# Designing a minibinder for an archaeal YkgJ family protein

The surface covered by the binder ran from the target's N-terminus, across a strand and its neighboring acidic loops, to the C-terminal helix and tail. The target was an archaeal YkgJ family cysteine cluster protein, possibly a single domain of it. The binder, 73 residues long, met it with an N-terminal loop and two helices.

Target sequence: MELTEEDIRRIEKLGFKREGFTVTHADGRVTLKNVNGHCIFLDESTGKCTIYPHRPIGCRLYPIIYDEASGDVTVDPECPAAYTVSRKELEKARSKVLKLIKTIEREALARLRIHP

Starting binder: QHRLTRQGSSAERFRRIFELLLEEYRELKRSGKDPERIEEALRKMRNLSKEFKEDNPNNKEAQELIRELMAKI

In silico complex, binder last:
Amino acid sequence: MELTEEDIRRIEKLGFKREGFTVTHADGRVTLKNVNGHCIFLDESTGKCTIYPHRPIGCRLYPIIYDEASGDVTVDPECPAAYTVSRKELEKARSKVLKLIKTIEREALARLRIHP
Amino acid sequence: QHRLTRQGSSAERFRRIFELLLEEYRELKRSGKDPERIEEALRKMRNLSKEFKEDNPNNKEAQELIRELMAKI
Repeated sequence: MELTEEDIRRIEKLGFKREGFTVTHADGRVTLKNVNGHCIFLDESTGKCTIYPHRPIGCRLYPIIYDEASGDVTVDPECPAAYTVSRKELEKARSKVLKLIKTIEREALARLRIHP
Repeated sequence: QHRLTRQGSSAERFRRIFELLLEEYRELKRSGKDPERIEEALRKMRNLSKEFKEDNPNNKEAQELIRELMAKI
């Protein structure tokens, strides 16, 4: 899951160190760290997120995602619960997903800049 | 695994980001006064290319794109 700096700050306030739950990529994007193919905050015994009230914005919108190929907001076809998302829910989330993508890109490019 | 983006083409994004770094590198080279920042720009382009290669193993088109862009340095 791609993260905003706001998402990172919110999780840090819970007592987690940034380097302990993030991966920074060479393109400047930051994602949640995975452990054994699962989100680091997944409790395997319950199947629940241990930080549920403080989830990244992308996690709150999932399975509604951005598809780069079409340039459109869609339901993730790989999600087992994809059939539960109505067209109305998708349309209501569209502007939120597009705003989030713009924020992710802006912050990624800012991390790549060479500073004096 | 949850995701925000279903990526359509990693090659297009790789080219775009590489070319942004290349333009910053060329500006730094023209100034000639900041060897540490010039080296940082080179390192970022190399790291980006390394990650792109690792994400596209045994991909001839990816290797050709890396070669094309690296030649512009």

Nothing here was made or tested: all structures and binding effects were computed. Each design changed the best binder so far, called the working design.

## The N-terminal loop and its neighbors

The first design was H2S/R3L. Binder H2 had rested on target Y62, and R3 had formed salt bridges with target D76 and E78. Against the starting binder, predicted binding was a tie. Serine still reached Y62 and added a backbone hydrogen bond to target M1, perhaps offsetting the salt bridges that leucine could not make.

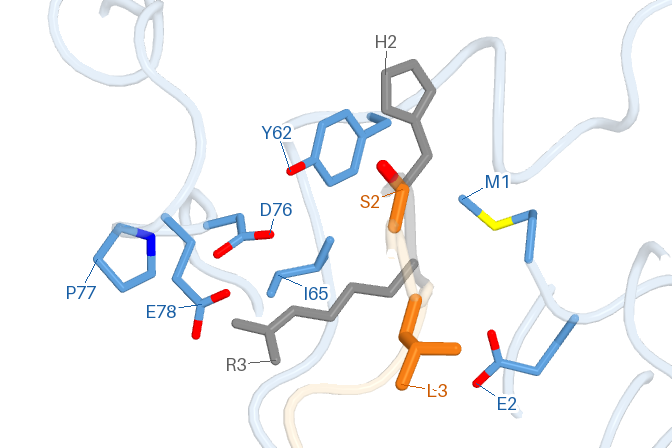
H2S/R3L near target M1, Y62, D76 and E78, with old side chains gray, new ones orange and target residues blue. Dashes in these pictures mark polar contacts in a single prediction; only those that persist from model to model count as bonds in the text.

In R6K/E40M, the old R6 had touched target D67 and hydrogen-bonded, backbone to backbone, with Y66 and E68; E40 had leaned on target I114. Predicted binding appeared unchanged. Both replacements kept those contacts, plausibly because lysine offers the same backbone and methionine a similarly long side chain.

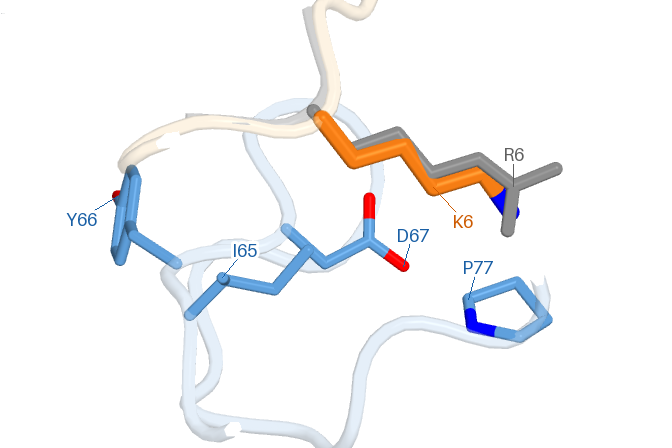
R6K beside target Y66 and D67.

H2S/Q7P replaced the histidine on target Y62 and a glutamine lying against target E68. The computed verdict was a gain, and this became the working design. Serine kept its contact, while proline only grazed E68. The contacts did not explain the gain, though proline may have stiffened the loop.

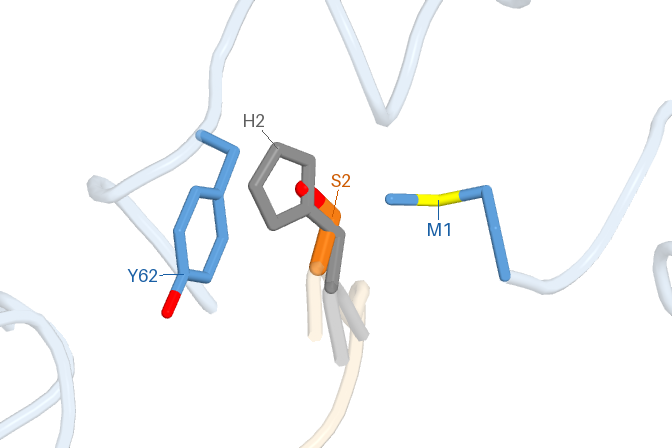
H2S beside target M1 and Y62.

E51Y changed a second-helix glutamate that had touched target H25 and A26 and hydrogen-bonded to the A26 backbone. No change in binding was predicted. Tyrosine lost the hydrogen bond but spread across target H25, A26 and D27, apparently an even trade.

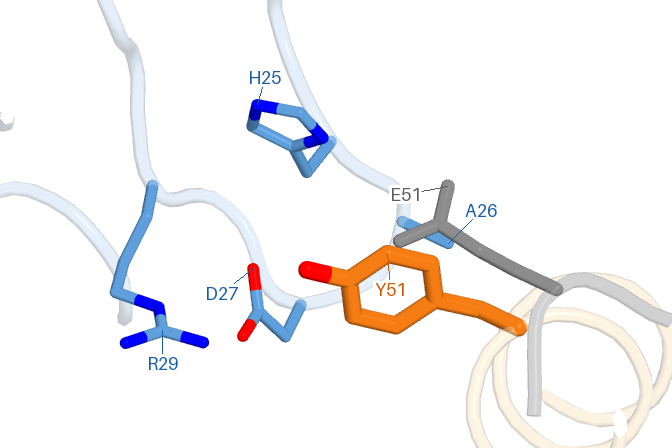
E51Y against target H25, A26 and D27.

S2H/E12A restored histidine where serine had touched target Y62, and replaced a glutamate with no steady target contact. For predicted binding, the pair was neutral. Histidine sat on Y62 again, and alanine made no lasting contact. This hinted that Q7P had driven the earlier gain, although it was never tried alone.

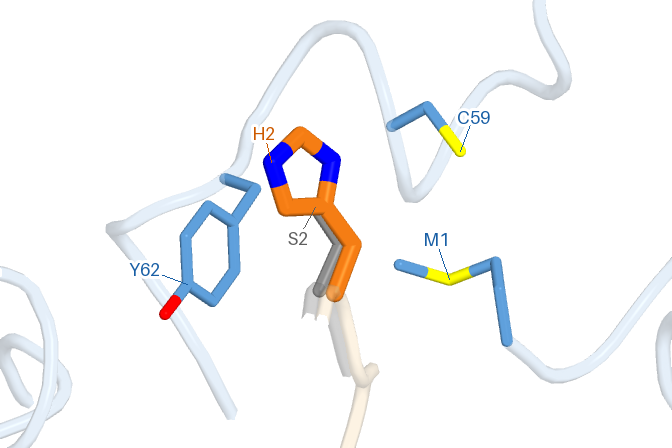
S2H near target M1 and Y62.

## Hydrophobic contacts with the target's C-terminal region

L4V/E40N changed the leucine nestled against target E2, L100 and I101, and the glutamate on target I114. The predicted advantage went to the working design. Valine kept the backbone pairing with target Y66 but touched I104 instead of I101. Asparagine left I114, as did binder E24 and L28. Either shorter side chain could have been responsible.

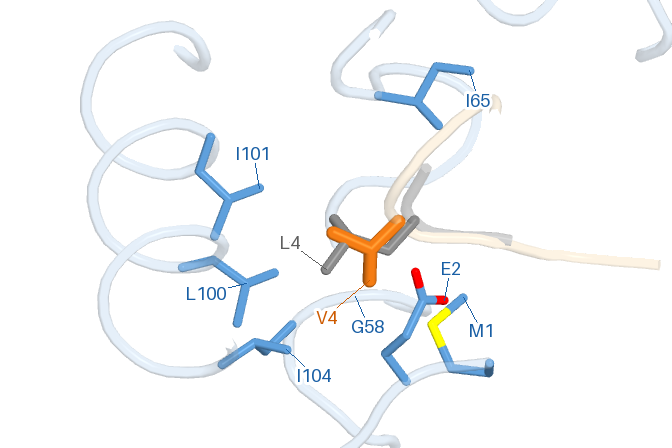
L4V among target L100, I101 and I104.

In L21F/E40K, the old leucine had only brushed target L112, while E40 had lain on I114. Predicted binding appeared reduced. Phenylalanine settled against L112, but lysine left I114 and scarcely reached target H115 and P116. Losing the I114 contact may have outweighed the new packing, though neither change was isolated.

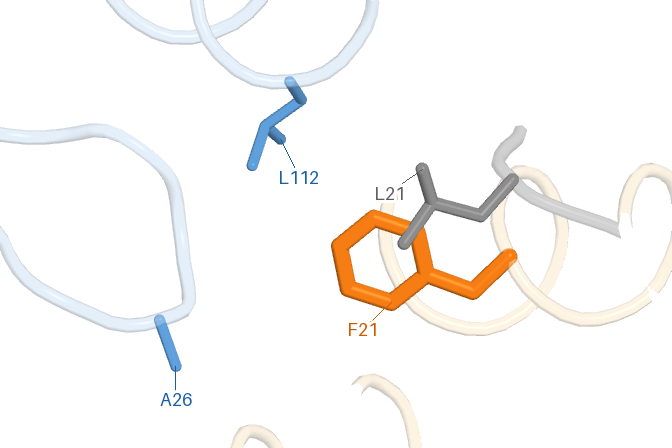
L21F near target A26 and L112.

## The acidic loops and the H25 edge

R3Q stood alone, replacing the arginine that had bridged target D76 and E78. The computed verdict was a loss. Glutamine only skimmed target M1, E2, Y62 and I65, suggesting that the charge mattered. The earlier tie with R3L had involved a second change and a more hydrophobic replacement, either of which might have compensated.

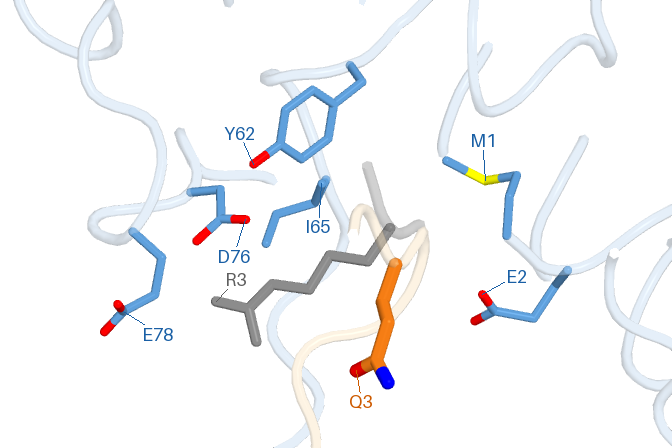
R3Q near target I65, D76 and E78.

E40I/E51N replaced the second-helix glutamates that had touched target I114 and target H25 and A26. The result was predicted to be a far worse binder. It could not be placed confidently on the target, so no contacts were available to explain the loss or divide it between the changes.

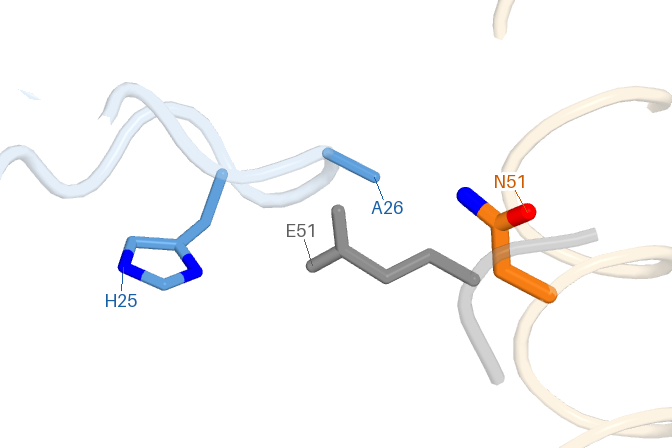
E51N with target H25 and A26.

R3P/R6E changed the arginine bridging target D76 and E78 and the one paired with the backbone of target Y66 and E68. For predicted binding, this was detrimental. The binder shifted: proline found no steady partner, glutamate merely grazed target K102, and binder L4 lost its pairing with Y66. Removing two positive charges and adding a negative one probably suited this acidic surface poorly, and proline may have distorted the loop.

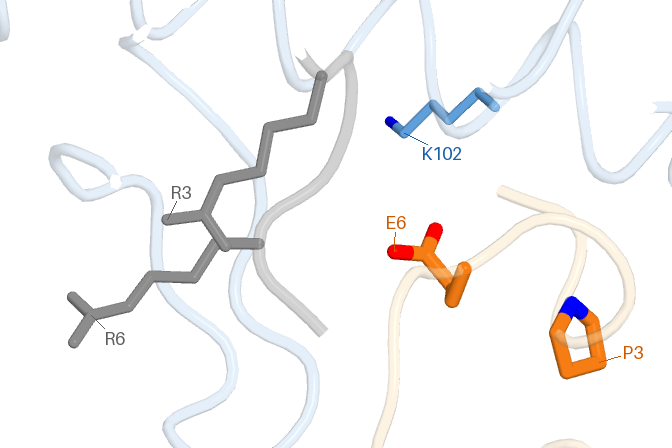
R6E/R3P with target K102, the old binder laid onto the new pose.

L4M/E51M put methionine in place of the leucine on target L100 and I101 and the glutamate on target H25 and A26. Against the working design, the prediction was a tie. Binder M4 reached target G58, L61, I65 and V97 as well as L100, and M51 covered target H25 to D27. However, binder R3 lost both salt bridges, possibly cancelling the extra packing.

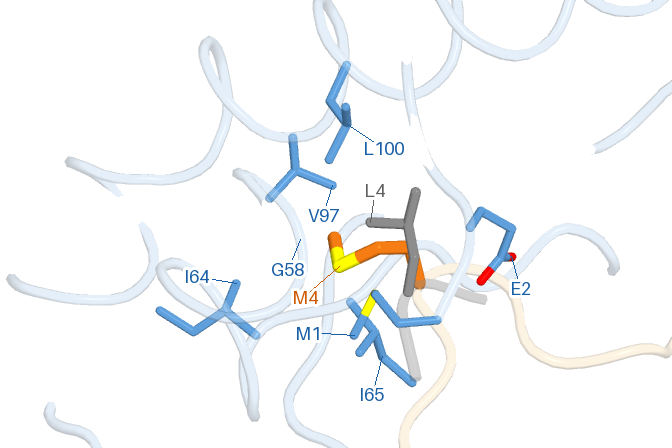
L4M among target G58, I65, V97 and L100.

R13N changed a first-helix arginine that had formed salt bridges with target D27 and E105, despite lying against the like-charged target R29. Predicted binding fell sharply. Asparagine made no steady contact, most likely being too short, and lacking the charge, to link the two acids.

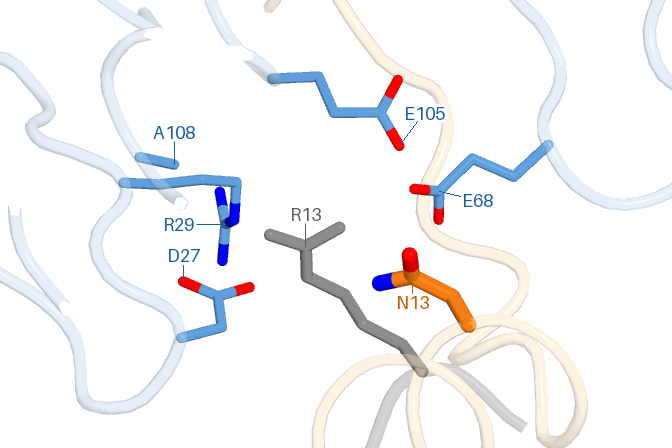
R13N near target D27, R29 and E105.

R3A/E51A trimmed the side chains that had met target D76 and E78 and target H25 and A26. The computed verdict was a loss. Both alanines barely reached the target. The lost salt bridges echoed R3Q, but thinner packing at binder position 51 could also have contributed.

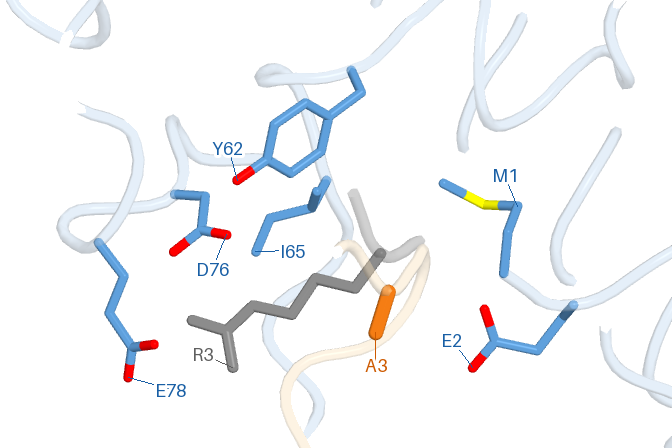
R3A near target I65, D76 and E78.

## Along the strand and the tail

In T5R/E24Q, the old threonine had hydrogen-bonded to target E2 and touched E68. Binder E24 had lain against target R113 and I114, bonding to the I114 backbone. The pair gave a better predicted binder and became the working design. Arginine formed salt bridges with target E2, E68 and E105, despite the nearby R29. Glutamine bonded to the backbones of both target L112 and I114, helped presumably by its amide, which can donate hydrogen bonds. Either change, or both, could explain the gain.

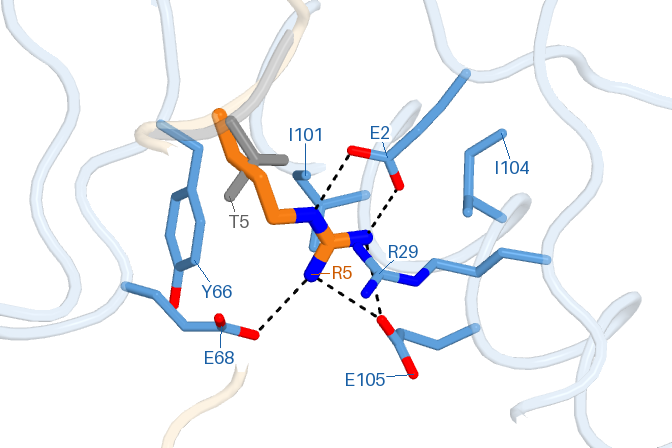
T5R among target E2, R29, Y66, E68 and E105.

K44F replaced a lysine that had touched target I114 and hydrogen-bonded to the L112 backbone. For predicted binding, it was beneficial, and it was carried forward. Phenylalanine packed against both target residues, while binder K33 and R37 gained contacts with target P116. Covering two hydrophobic side chains was apparently worth more than the hydrogen bond.

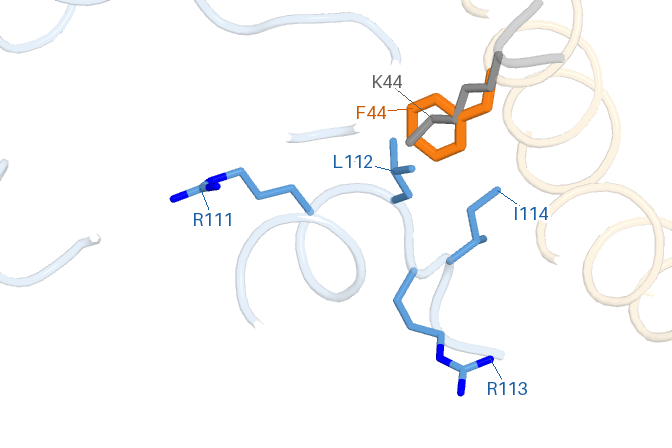
K44F against target L112 and I114.

R3K/L20P changed the arginine between target D76 and E78 and a first-helix leucine resting on target L109. Against the working design, predicted binding was level. Lysine kept both salt bridges and touched target I65, consistent with charge being the useful feature. Proline nearly lost L109; it usually disrupts helices, and the contacts did not explain its tolerance here.

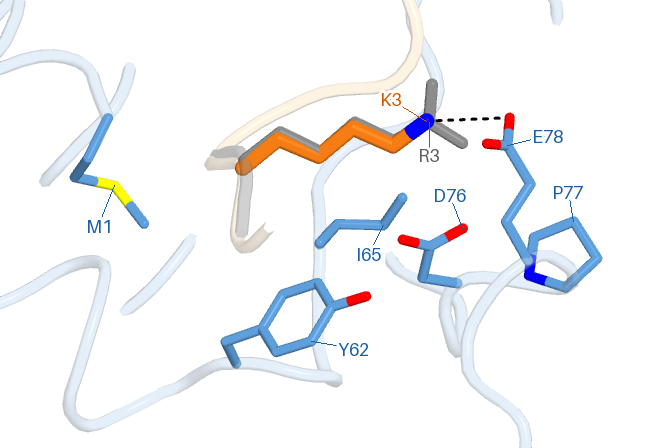
R3K near target I65, D76 and E78.

## The whole interface

The best design carried H2S, T5R, Q7P, E24Q and K44F. It was predicted to bind far better than the starting binder, with a confidently modelled interface.

Final binder: QSRLRRPGSSAERFRRIFELLLEQYRELKRSGKDPERIEEALRFMRNLSKEFKEDNPNNKEAQELIRELMAKI

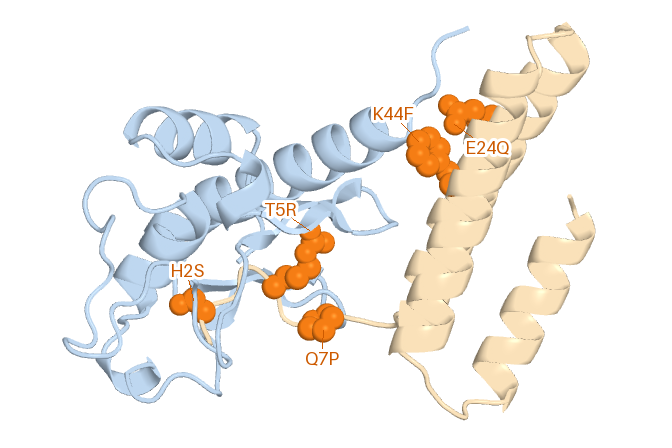
The final complex, with the target pale blue, the binder pale orange and the changed side chains as orange spheres.

The predictions favored long, positive side chains facing the target's acids: arginine at binder position 13 for D27 and E105, arginine or lysine at 3 for D76 and E78, and probably arginine at 5 for E2, E68 and E105. They also favored keeping the loop's backbone paired with target Y66 and E68, with leucine or methionine at binder position 4 and possibly proline at 7.

At the target's tail, the models preferred phenylalanine at binder position 44 for L112 and I114, possibly glutamine at 24 for their backbones, and glutamate or methionine at 40 against I114. Binder position 2 accepted serine or histidine, and 51 accepted glutamate, tyrosine or methionine. The clearest changes to avoid were R13N and R3Q. Designs with an acid at binder position 6, valine at 4, small residues at 51, or asparagine, lysine or isoleucine at 40 were also disfavored, although each of those changes came with another.